The target is protein NATD1 from the willistoni subgroup: MAKKQYPIIQEKRFFYIEIDGIRADLRYSVKDGTMIFWHTNVPEELGGQGVGKALAKVALDYALRNGLFLVIKCQFVQHYIDKYEPQYAKYLIR

The starting binder is an antibody Fv, its VH and VL chains each numbered sequentially: VH: QVQLVQSGAEVKKPGASVKVSCKVSGYDFGYAAIHWVRQAPGKGLEWMGGFSGLVRNAIYAQKFQGRVTMTEDTSTDTAYMELSSLRSEDTAVYYCATLDPVFYLQNDEHPWGQGTLVTVSS VL: QSVVTQPPSVSAAPGQKVTISCSGSSSDTGLLFVSWYQQLPGTAPKLLIYDNNKRPSGIPDRFSGSKSGTSATLGITGLQTGDEADYYCGTLDGPPRGRVFGGGTKLTVL

Predicted structure:
């Protein structure tokens, strides 16, 4: 059975993934060359599937590819950087 | 299927400007940044800059800062690169390209336009 | 400003393998999201590898990418005469972020 993949889709103020009608998201804004990550919401139904990590990875990589600096207001995204992508710390604005 | 189709070749005199267009089809315009890369005859690829329509952010290579403007028109799904104060060394093929994964389309094509030859001669 | 270095040329016989290197020249060149492009004469570049080691659909698995430290490598096995082309690596520049291409490598299949 082929493994079904669910895309992460970017909207103007959030990234999201939808699995069987249930949506997780990571909310952001862009201001003055800076991408601000506000909040990550992963419903309990989607817990334990790495959805939050996938959202964080896609969103951070997008910011770097587009030459944006990072402001992290979301504790989940900050922990993701600290644990999995410490080299991204040099793009943070505190 | 994503396609990038560029405007035709141009001949310019030193000191003039050129504006190259890049029409994008096959996905919602603006989700992928459009980059501009040029190649002088017999030379390698040179990144000029990129523009992301969704977050409306432009980055220009330092060499072109002050001479280049990259824009888009969402009503026609067309990206533009304008280079001013042209010199003979600006003679090159100019490409538009998507250099990043396209999240929205769930495909991994990173298409390039066919190229636009700009010749600068007196 | 970051510089990314490639050998100017490499060659091998049909059926053999080659590697093409892409090296950062300073500590600011971290080689993020390395991509590799093939350019046949008179054509636009074509993506072979993105995100260090991923192949787009339609690219045969005899093309591979890897990254270690400040160096990235394109591997081509089972060389064919149609592989004769120029090859470019591309990556993010250091802060402030932009893009940089290597100088290109001419592959000759003889």

Every structure and binding outcome here is a computed prediction, with no experimental measurement behind it.

Does VL R99Y make the binder–target association less stable? Yes, it is predicted to be far less stable. VL Arg99, in CDR-L3, hydrogen-bonds to the backbone of target Arg65. The tyrosine mutant cannot be placed reliably on the target, so there are no new contacts to explain the loss. The starting sequence remains the working design.

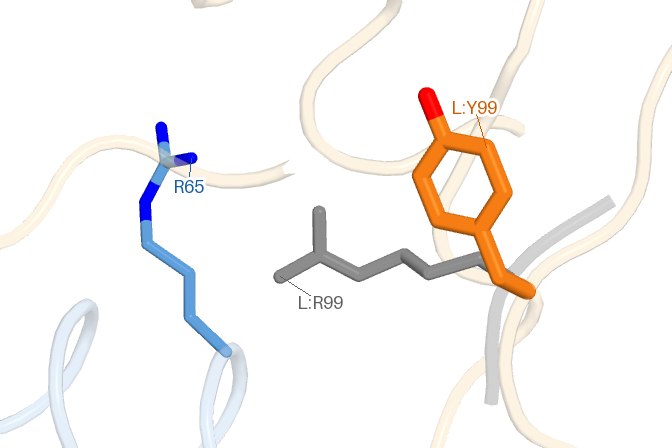
VL R99Y is shown near target Arg65, with the old side chain gray, the new one orange and the target residue blue. Only one of the repeated predictions is pictured each time, with dashes for its possible hydrogen bonds; the text follows the consensus of the predictions, so the two can differ.

Do VH Q106W and VL R97Y make this a better binder? No, a worse one, by prediction. In CDR-H3, VH Gln106 only grazes target Gln5, whereas tryptophan rests against Tyr6. VL Tyr97 brushes target Arg65 and Gly67, where arginine has no lasting contact. The binder shifts, gaining some packing but losing the VH Ser52 hydrogen bond to target Tyr62 and contacts with Gln10 and Val30. That rearrangement may be the cost, and neither mutation is kept.

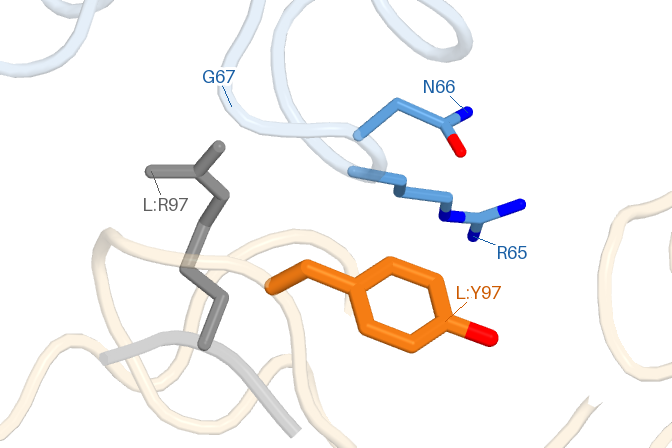
VL R97Y is shown with target Arg65, Asn66 and Gly67, the old binder laid onto the new pose.

Might you tell me whether VH N57Y makes this a weaker binder? Not weaker; it is predicted to be stronger. VH Asn57, in CDR-H2, hydrogen-bonds to the backbone of target Asn66, while tyrosine lies against the target loop residues Gly33 and Leu68. Covering this nonpolar patch with a ring plausibly outweighs losing both that bond and the one from VH Ser52 to target Tyr62. This mutant becomes the working design.

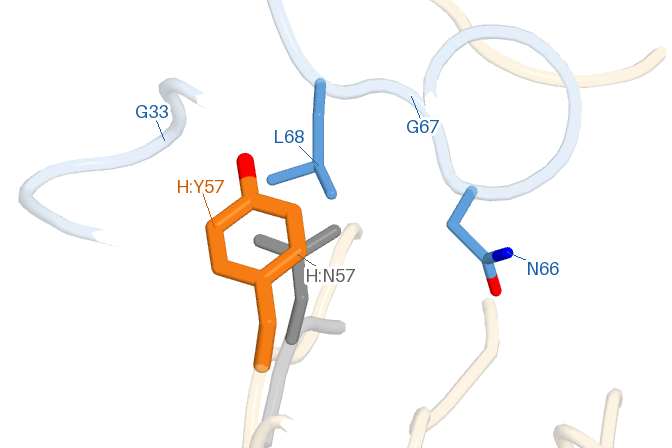
VH N57Y is shown with target Gly33, Asn66, Gly67 and Leu68.

Would you keep or drop the mutant with VH Y31W and S52T plus VL D28G and P95L? Drop it; predicted binding suffers greatly. VH Trp31 sits more firmly against target Gln10 and Glu11, and VL Leu95 reaches target Tyr91. However, hydrogen bonds from VH Ser52 to target Asn66 and from the VL Asp28 backbone to target Lys90 disappear, along with CDR-H2 packing against target Gln10, Gly67 and Leu68. The added bulk may unseat that loop, though no single mutation can be blamed.

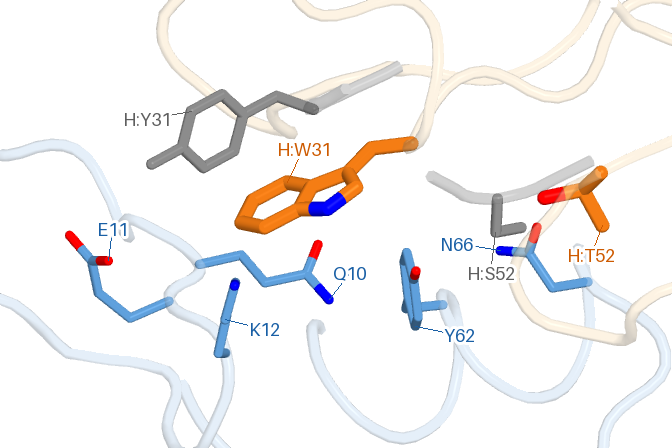
VH Y31W and S52T are shown with target Gln10, Glu11, Lys12, Tyr62 and Asn66.

Is it true that VH A33N, V55I and F103Y with VL G30D leave binding unaffected? No, computed binding rises. VH Asn33 hydrogen-bonds to target Asn66, which alanine only skims, and VH Ile55 keeps valine's place against target Tyr28, Val30 and Tyr62. Two positions without stable contacts in the working design now engage: VH Tyr103 meets target Val58 and hydrogen-bonds to Arg65, while VL Asp30 forms a salt bridge with target Lys90. Better polar pairing may explain the gain, but the credit belongs to the group, and all four are carried forward.

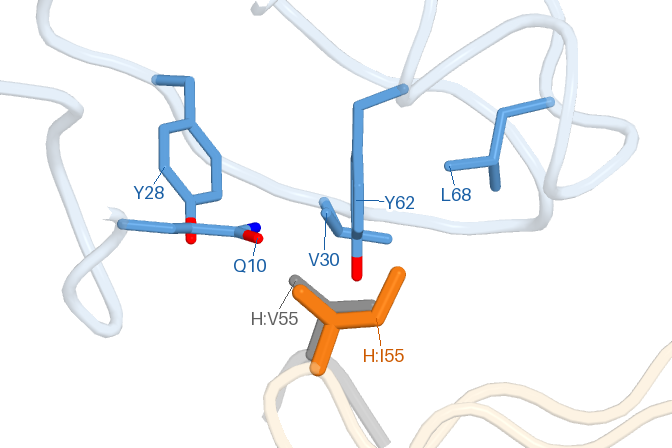
VH V55I is shown with target Tyr28, Val30, Tyr62 and Leu68.

Do VH L54V and E109Q leave binding unchanged? Yes, essentially unchanged in the model. VH Leu54, in CDR-H2, touches target Gln10 and Glu11, while the shorter valine retains only Gln10. VH position 109 has no stable target contact either way. Nearby hydrogen bonds are lost or change partners without evident net cost, and the working design stays as it is.

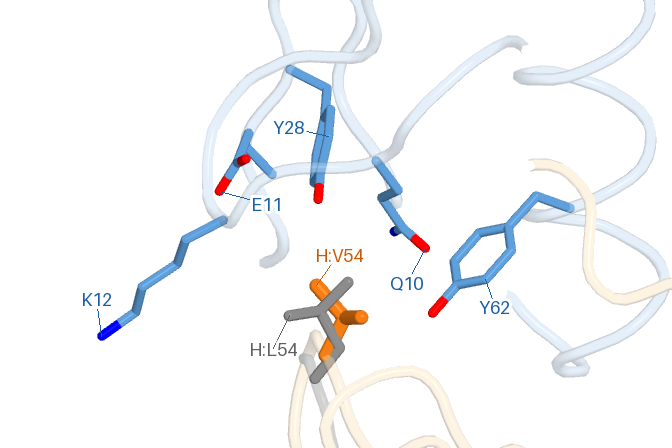
VH L54V is shown with target Gln10, Glu11 and Lys12.

Do VH N33S and Y104A make the association less stable? No, predicted stability is about the same. Serine in CDR-H1 preserves asparagine's hydrogen bond to target Asn66. VH Tyr104 merely brushes target Pro7, whereas alanine nestles against Ile9 and makes a backbone-to-backbone hydrogen bond with Ile8. Losing the bond from VH Tyr31 to the target Gln10 backbone may offset this. Neither mutation is adopted.

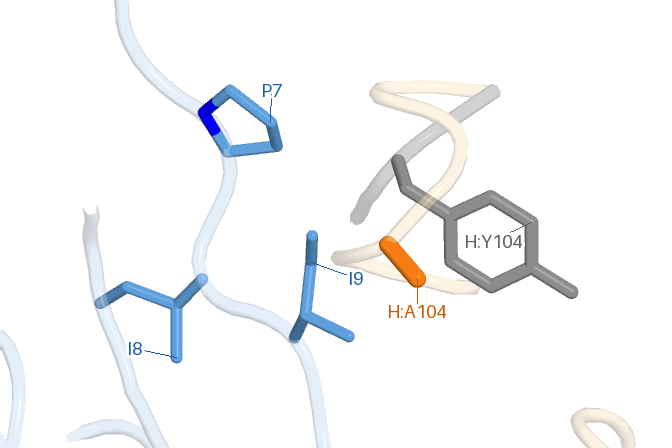
VH Y104A is shown with target Pro7, Ile8 and Ile9.

Does VH P101D make this a better binder? No, the prediction is a worse one. VH Pro101, in CDR-H3, presses against target Arg65. Aspartate, despite its complementary charge, hardly reaches that arginine and forms no salt bridge. VH Asp100 also loses its packing there, and VL Arg99 ends up close to the like charge of target Arg65. Proline's rigid ring probably helps shape this site, and it stays.

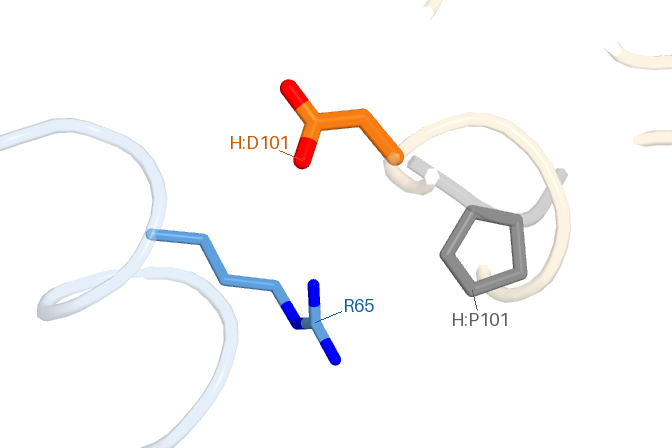
VH P101D is shown with target Arg65, the old binder laid onto the new pose.

Could you tell me whether VH S52A with VL L92V makes this a weaker binder? Not weaker; stronger, in fact, as modelled. VH Ala52 gives up serine's hydrogen bond to target Tyr62 and only lightly touches Tyr62 and Asn66. In CDR-L3, VL Leu92 lies against target Leu64, but valine contacts Arg65, and VL Leu32 takes over at target Leu64. The smaller side chains may allow a closer fit, although their effects cannot be separated. Both enter the working design.

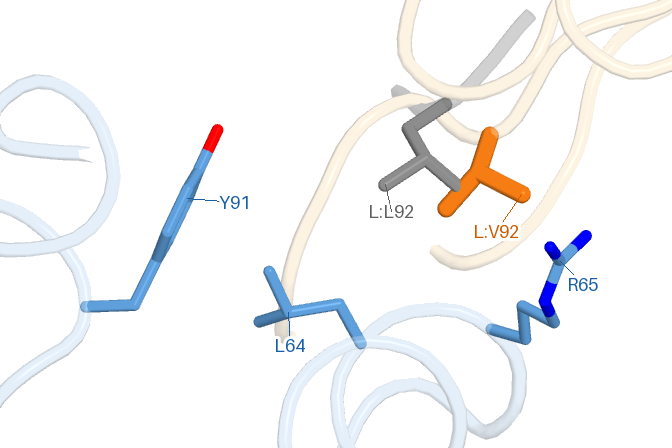
VL L92V is shown with target Leu64, Arg65 and Tyr91.

Would you keep or drop VH L54E, D100I and Q106L with VL P95S? Drop them; modelled binding falls sharply. VL Pro95 fits among target Leu64, Gly67, Leu68, Phe69 and Tyr91, a largely hydrophobic patch that serine leaves. VH Glu54 loses leucine's contacts with target Glu11 and Lys12, and VH Ile100 touches target Arg65 and Asn66 but cannot form aspartate's salt bridge. VH Leu106 keeps target Pro7 and adds Gln5. Lost packing is a likely contributor, though no mutation is tested alone.

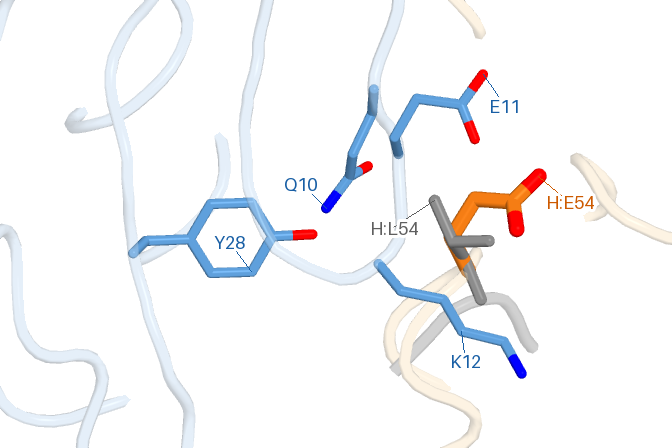
VH L54E is shown with target Gln10, Glu11, Lys12 and Tyr28.

Is it true that VH Y31S, A52G and Y57F with VL F33M leave binding unaffected? No, binding is expected to drop. VH Ser31 loses tyrosine's packing against target Ile9 and Gln10 and its bond to the Gln10 backbone. VH Gly52 loses alanine's faint contacts, and VH Phe57 holds target Leu68 but not Gly33. VL Met33 meets target Asp61 and Arg65, as phenylalanine does. The trimmed VH surface seems the likelier cause, and the mutant is set aside.

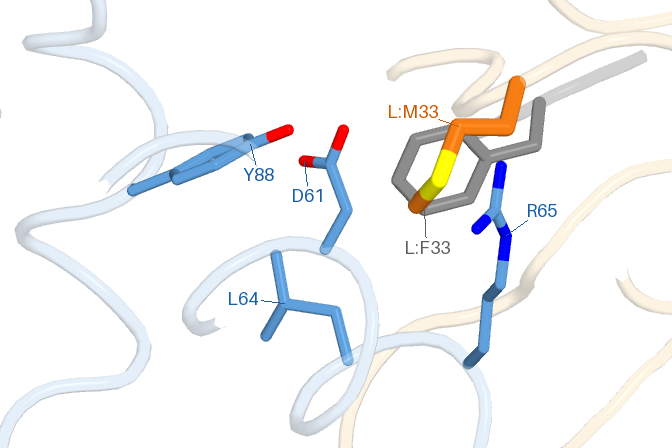
VL F33M is shown with target Asp61, Leu64, Arg65 and Tyr88.

Does VL D30G leave binding unchanged? Yes, predicted binding is much the same. VL Asp30, in CDR-L1, makes a salt bridge with target Lys90 and a hydrogen bond to Tyr91, while glycine scarcely touches either. These bonds apparently add little, perhaps because water satisfies the same groups nearly as well. The working design retains aspartate.

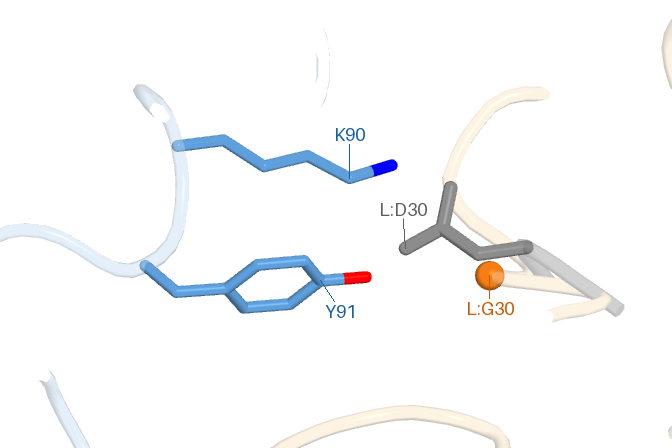
VL D30G is shown with target Lys90 and Tyr91.

Do VH F29V, D100G and H110F with VL R99W make the association less stable? No, computed stability is about the same. VH positions 29 and 110 have no lasting target contact before or after. VH Gly100 gives up aspartate's packing and salt bridge with target Arg65, while VL Trp99 preserves arginine's hydrogen bond to that residue's backbone. The salt bridge thus appears dispensable, at least in this combination. The working design is unchanged.

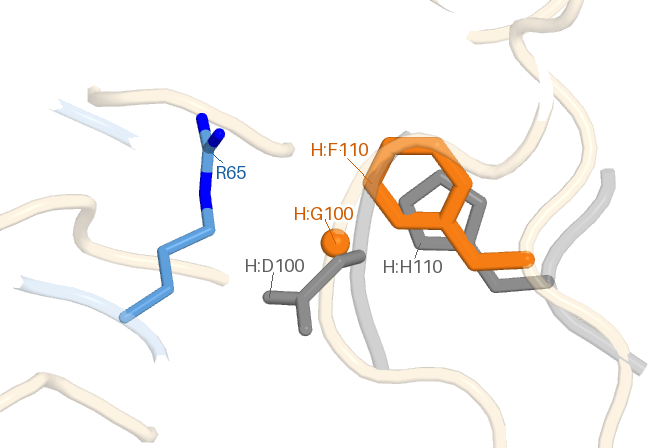
VH D100G and H110F are shown with target Arg65.

Do VH L54R and Y57E make this a better binder? No, it is predicted to be worse. VH Arg54 gains a salt bridge with target Glu11 and a hydrogen bond to the Gln10 backbone, but lacks leucine's contact with Lys12. VH Glu57 leaves target Gly33 and Leu68 and only grazes Val30. The polar gains probably fail to repay the lost packing, and neither mutation is retained.

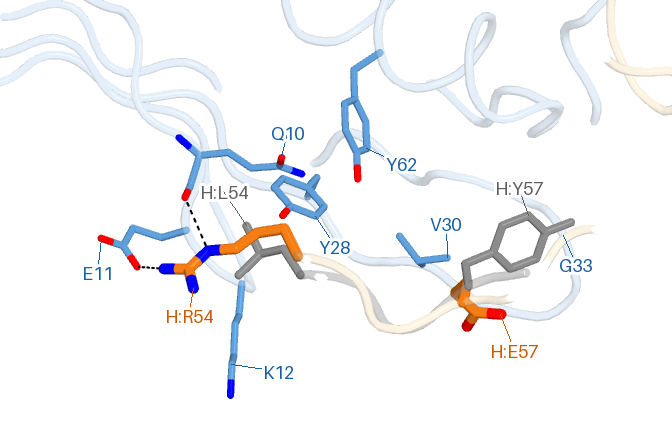
VH L54R and Y57E are shown with target Gln10, Glu11, Lys12, Val30 and Gly33.

Might you tell me whether VH L54S and Y104F with VL G94T and R99W make this a weaker binder? Yes, far weaker by prediction. VH Ser54 hydrogen-bonds to target Gln10 but loses leucine's reach to Glu11 and Lys12. VH Phe104 settles against target Tyr62, VL Thr94 firms up contact with target Tyr91, and VL Trp99 keeps the bond to the target Arg65 backbone. Elsewhere, VL Pro95 loses target Leu64 and VH Asp100 loses its salt bridge. Since that bridge is lost harmlessly in an earlier mutant, the contacts do not clearly explain so large a fall. All four are discarded.

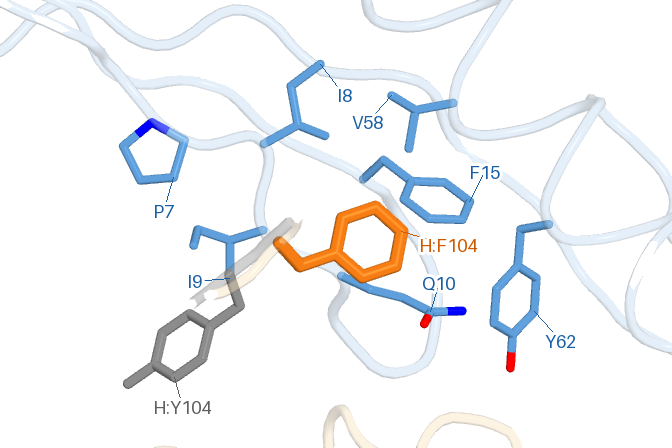
VH Y104F is shown with target Pro7, Ile8, Ile9 and Tyr62.

Would you keep the VL F33Y mutant or drop it? Either way; predicted binding hardly shifts. This CDR-L1 ring still lies against target Asp61 and Arg65, and now hydrogen-bonds to Asp61 and Tyr88. It also picks up target Leu64 as VL Leu32 lets go. The new bonds may merely repay the cost of stripping water from the hydroxyl. The working design keeps phenylalanine.

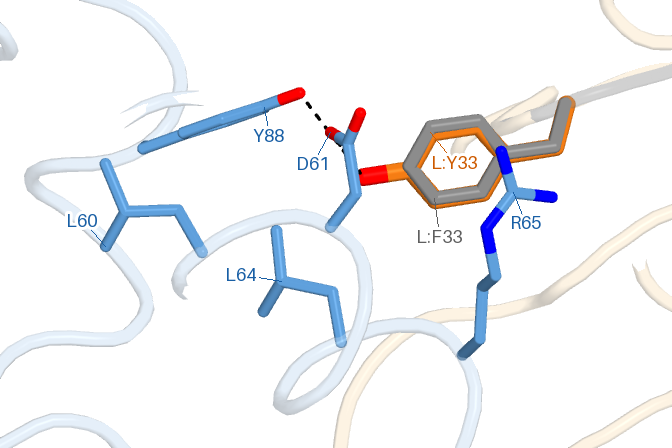
VL F33Y is shown with target Asp61, Leu64, Arg65 and Tyr88.

Is it true that VH L54Y and Y57V leave binding unaffected? No, modelled binding drops. VH Tyr54 covers target Gln10, Glu11 and Lys12 as leucine does, and adds hydrogen bonds to them. VH Val57, however, loses target Gly33 and only skims Val30 and Leu68. Removing the ring at VH position 57 is the likelier cause, though the pair is not separated. Neither is carried forward.

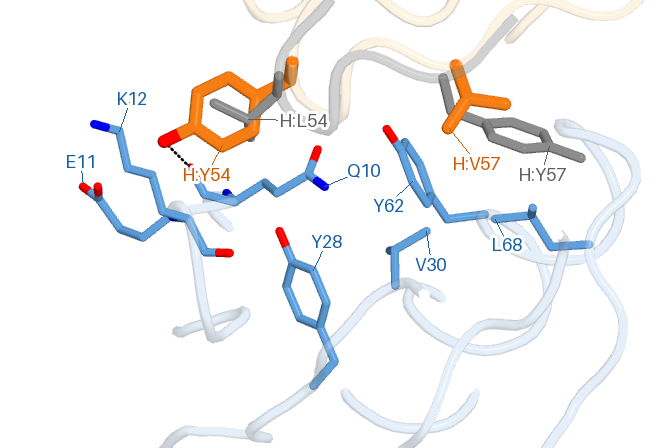
VH L54Y and Y57V are shown with target Gln10, Glu11, Lys12, Val30 and Leu68.

The best design overall carries VH A33N, S52A, V55I, N57Y and F103Y with VL G30D and L92V. It is predicted to bind far better than the start, through a confidently modelled interface: VH: QVQLVQSGAEVKKPGASVKVSCKVSGYDFGYANIHWVRQAPGKGLEWMGGFAGLIRYAIYAQKFQGRVTMTEDTSTDTAYMELSSLRSEDTAVYYCATLDPVYYLQNDEHPWGQGTLVTVSS VL: QSVVTQPPSVSAAPGQKVTISCSGSSSDTDLLFVSWYQQLPGTAPKLLIYDNNKRPSGIPDRFSGSKSGTSATLGITGLQTGDEADYYCGTVDGPPRGRVFGGGTKLTVL

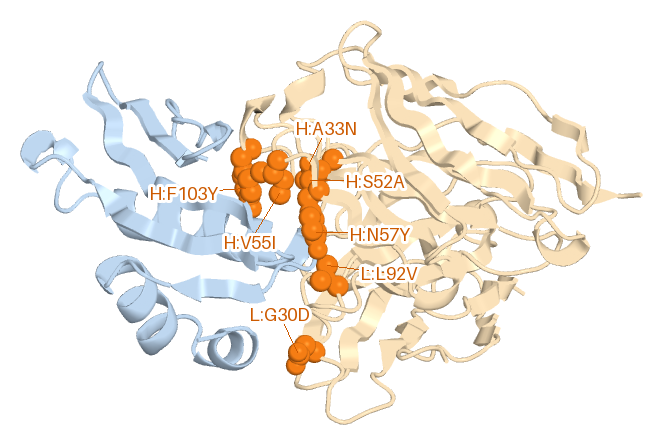
The whole final complex is shown with the target pale blue, the binder pale orange and the side chains that differ from the start as orange spheres.

Against this target, the predictions favor close nonpolar and aromatic packing. The clearest case is tyrosine at VH position 57, over target Gly33 and Leu68: it helps on its own, and every mutant replacing it fares worse. Beside it, the favored design places aliphatic VH Ile55 against target Tyr28, Val30 and Tyr62, with VH Leu54 and VH Tyr31 along the target stretch from Ile9 to Lys12. VL Pro95 covers the hydrophobic patch around target Leu64, Phe69 and Tyr91, and compact VH Ala52 and VL Val92 are favored as a pair.

Around target Arg65, the predictions favor proline at VH position 101, phenylalanine or tyrosine at VL position 33, and a residue at VL position 99 that hydrogen-bonds to the target backbone, as arginine does and tryptophan can. They argue against VH Asp101, against VL Tyr99, and against combinations that trade established packing for charged or small polar side chains. Extra salt bridges and hydrogen bonds, taken alone, bring little predicted benefit.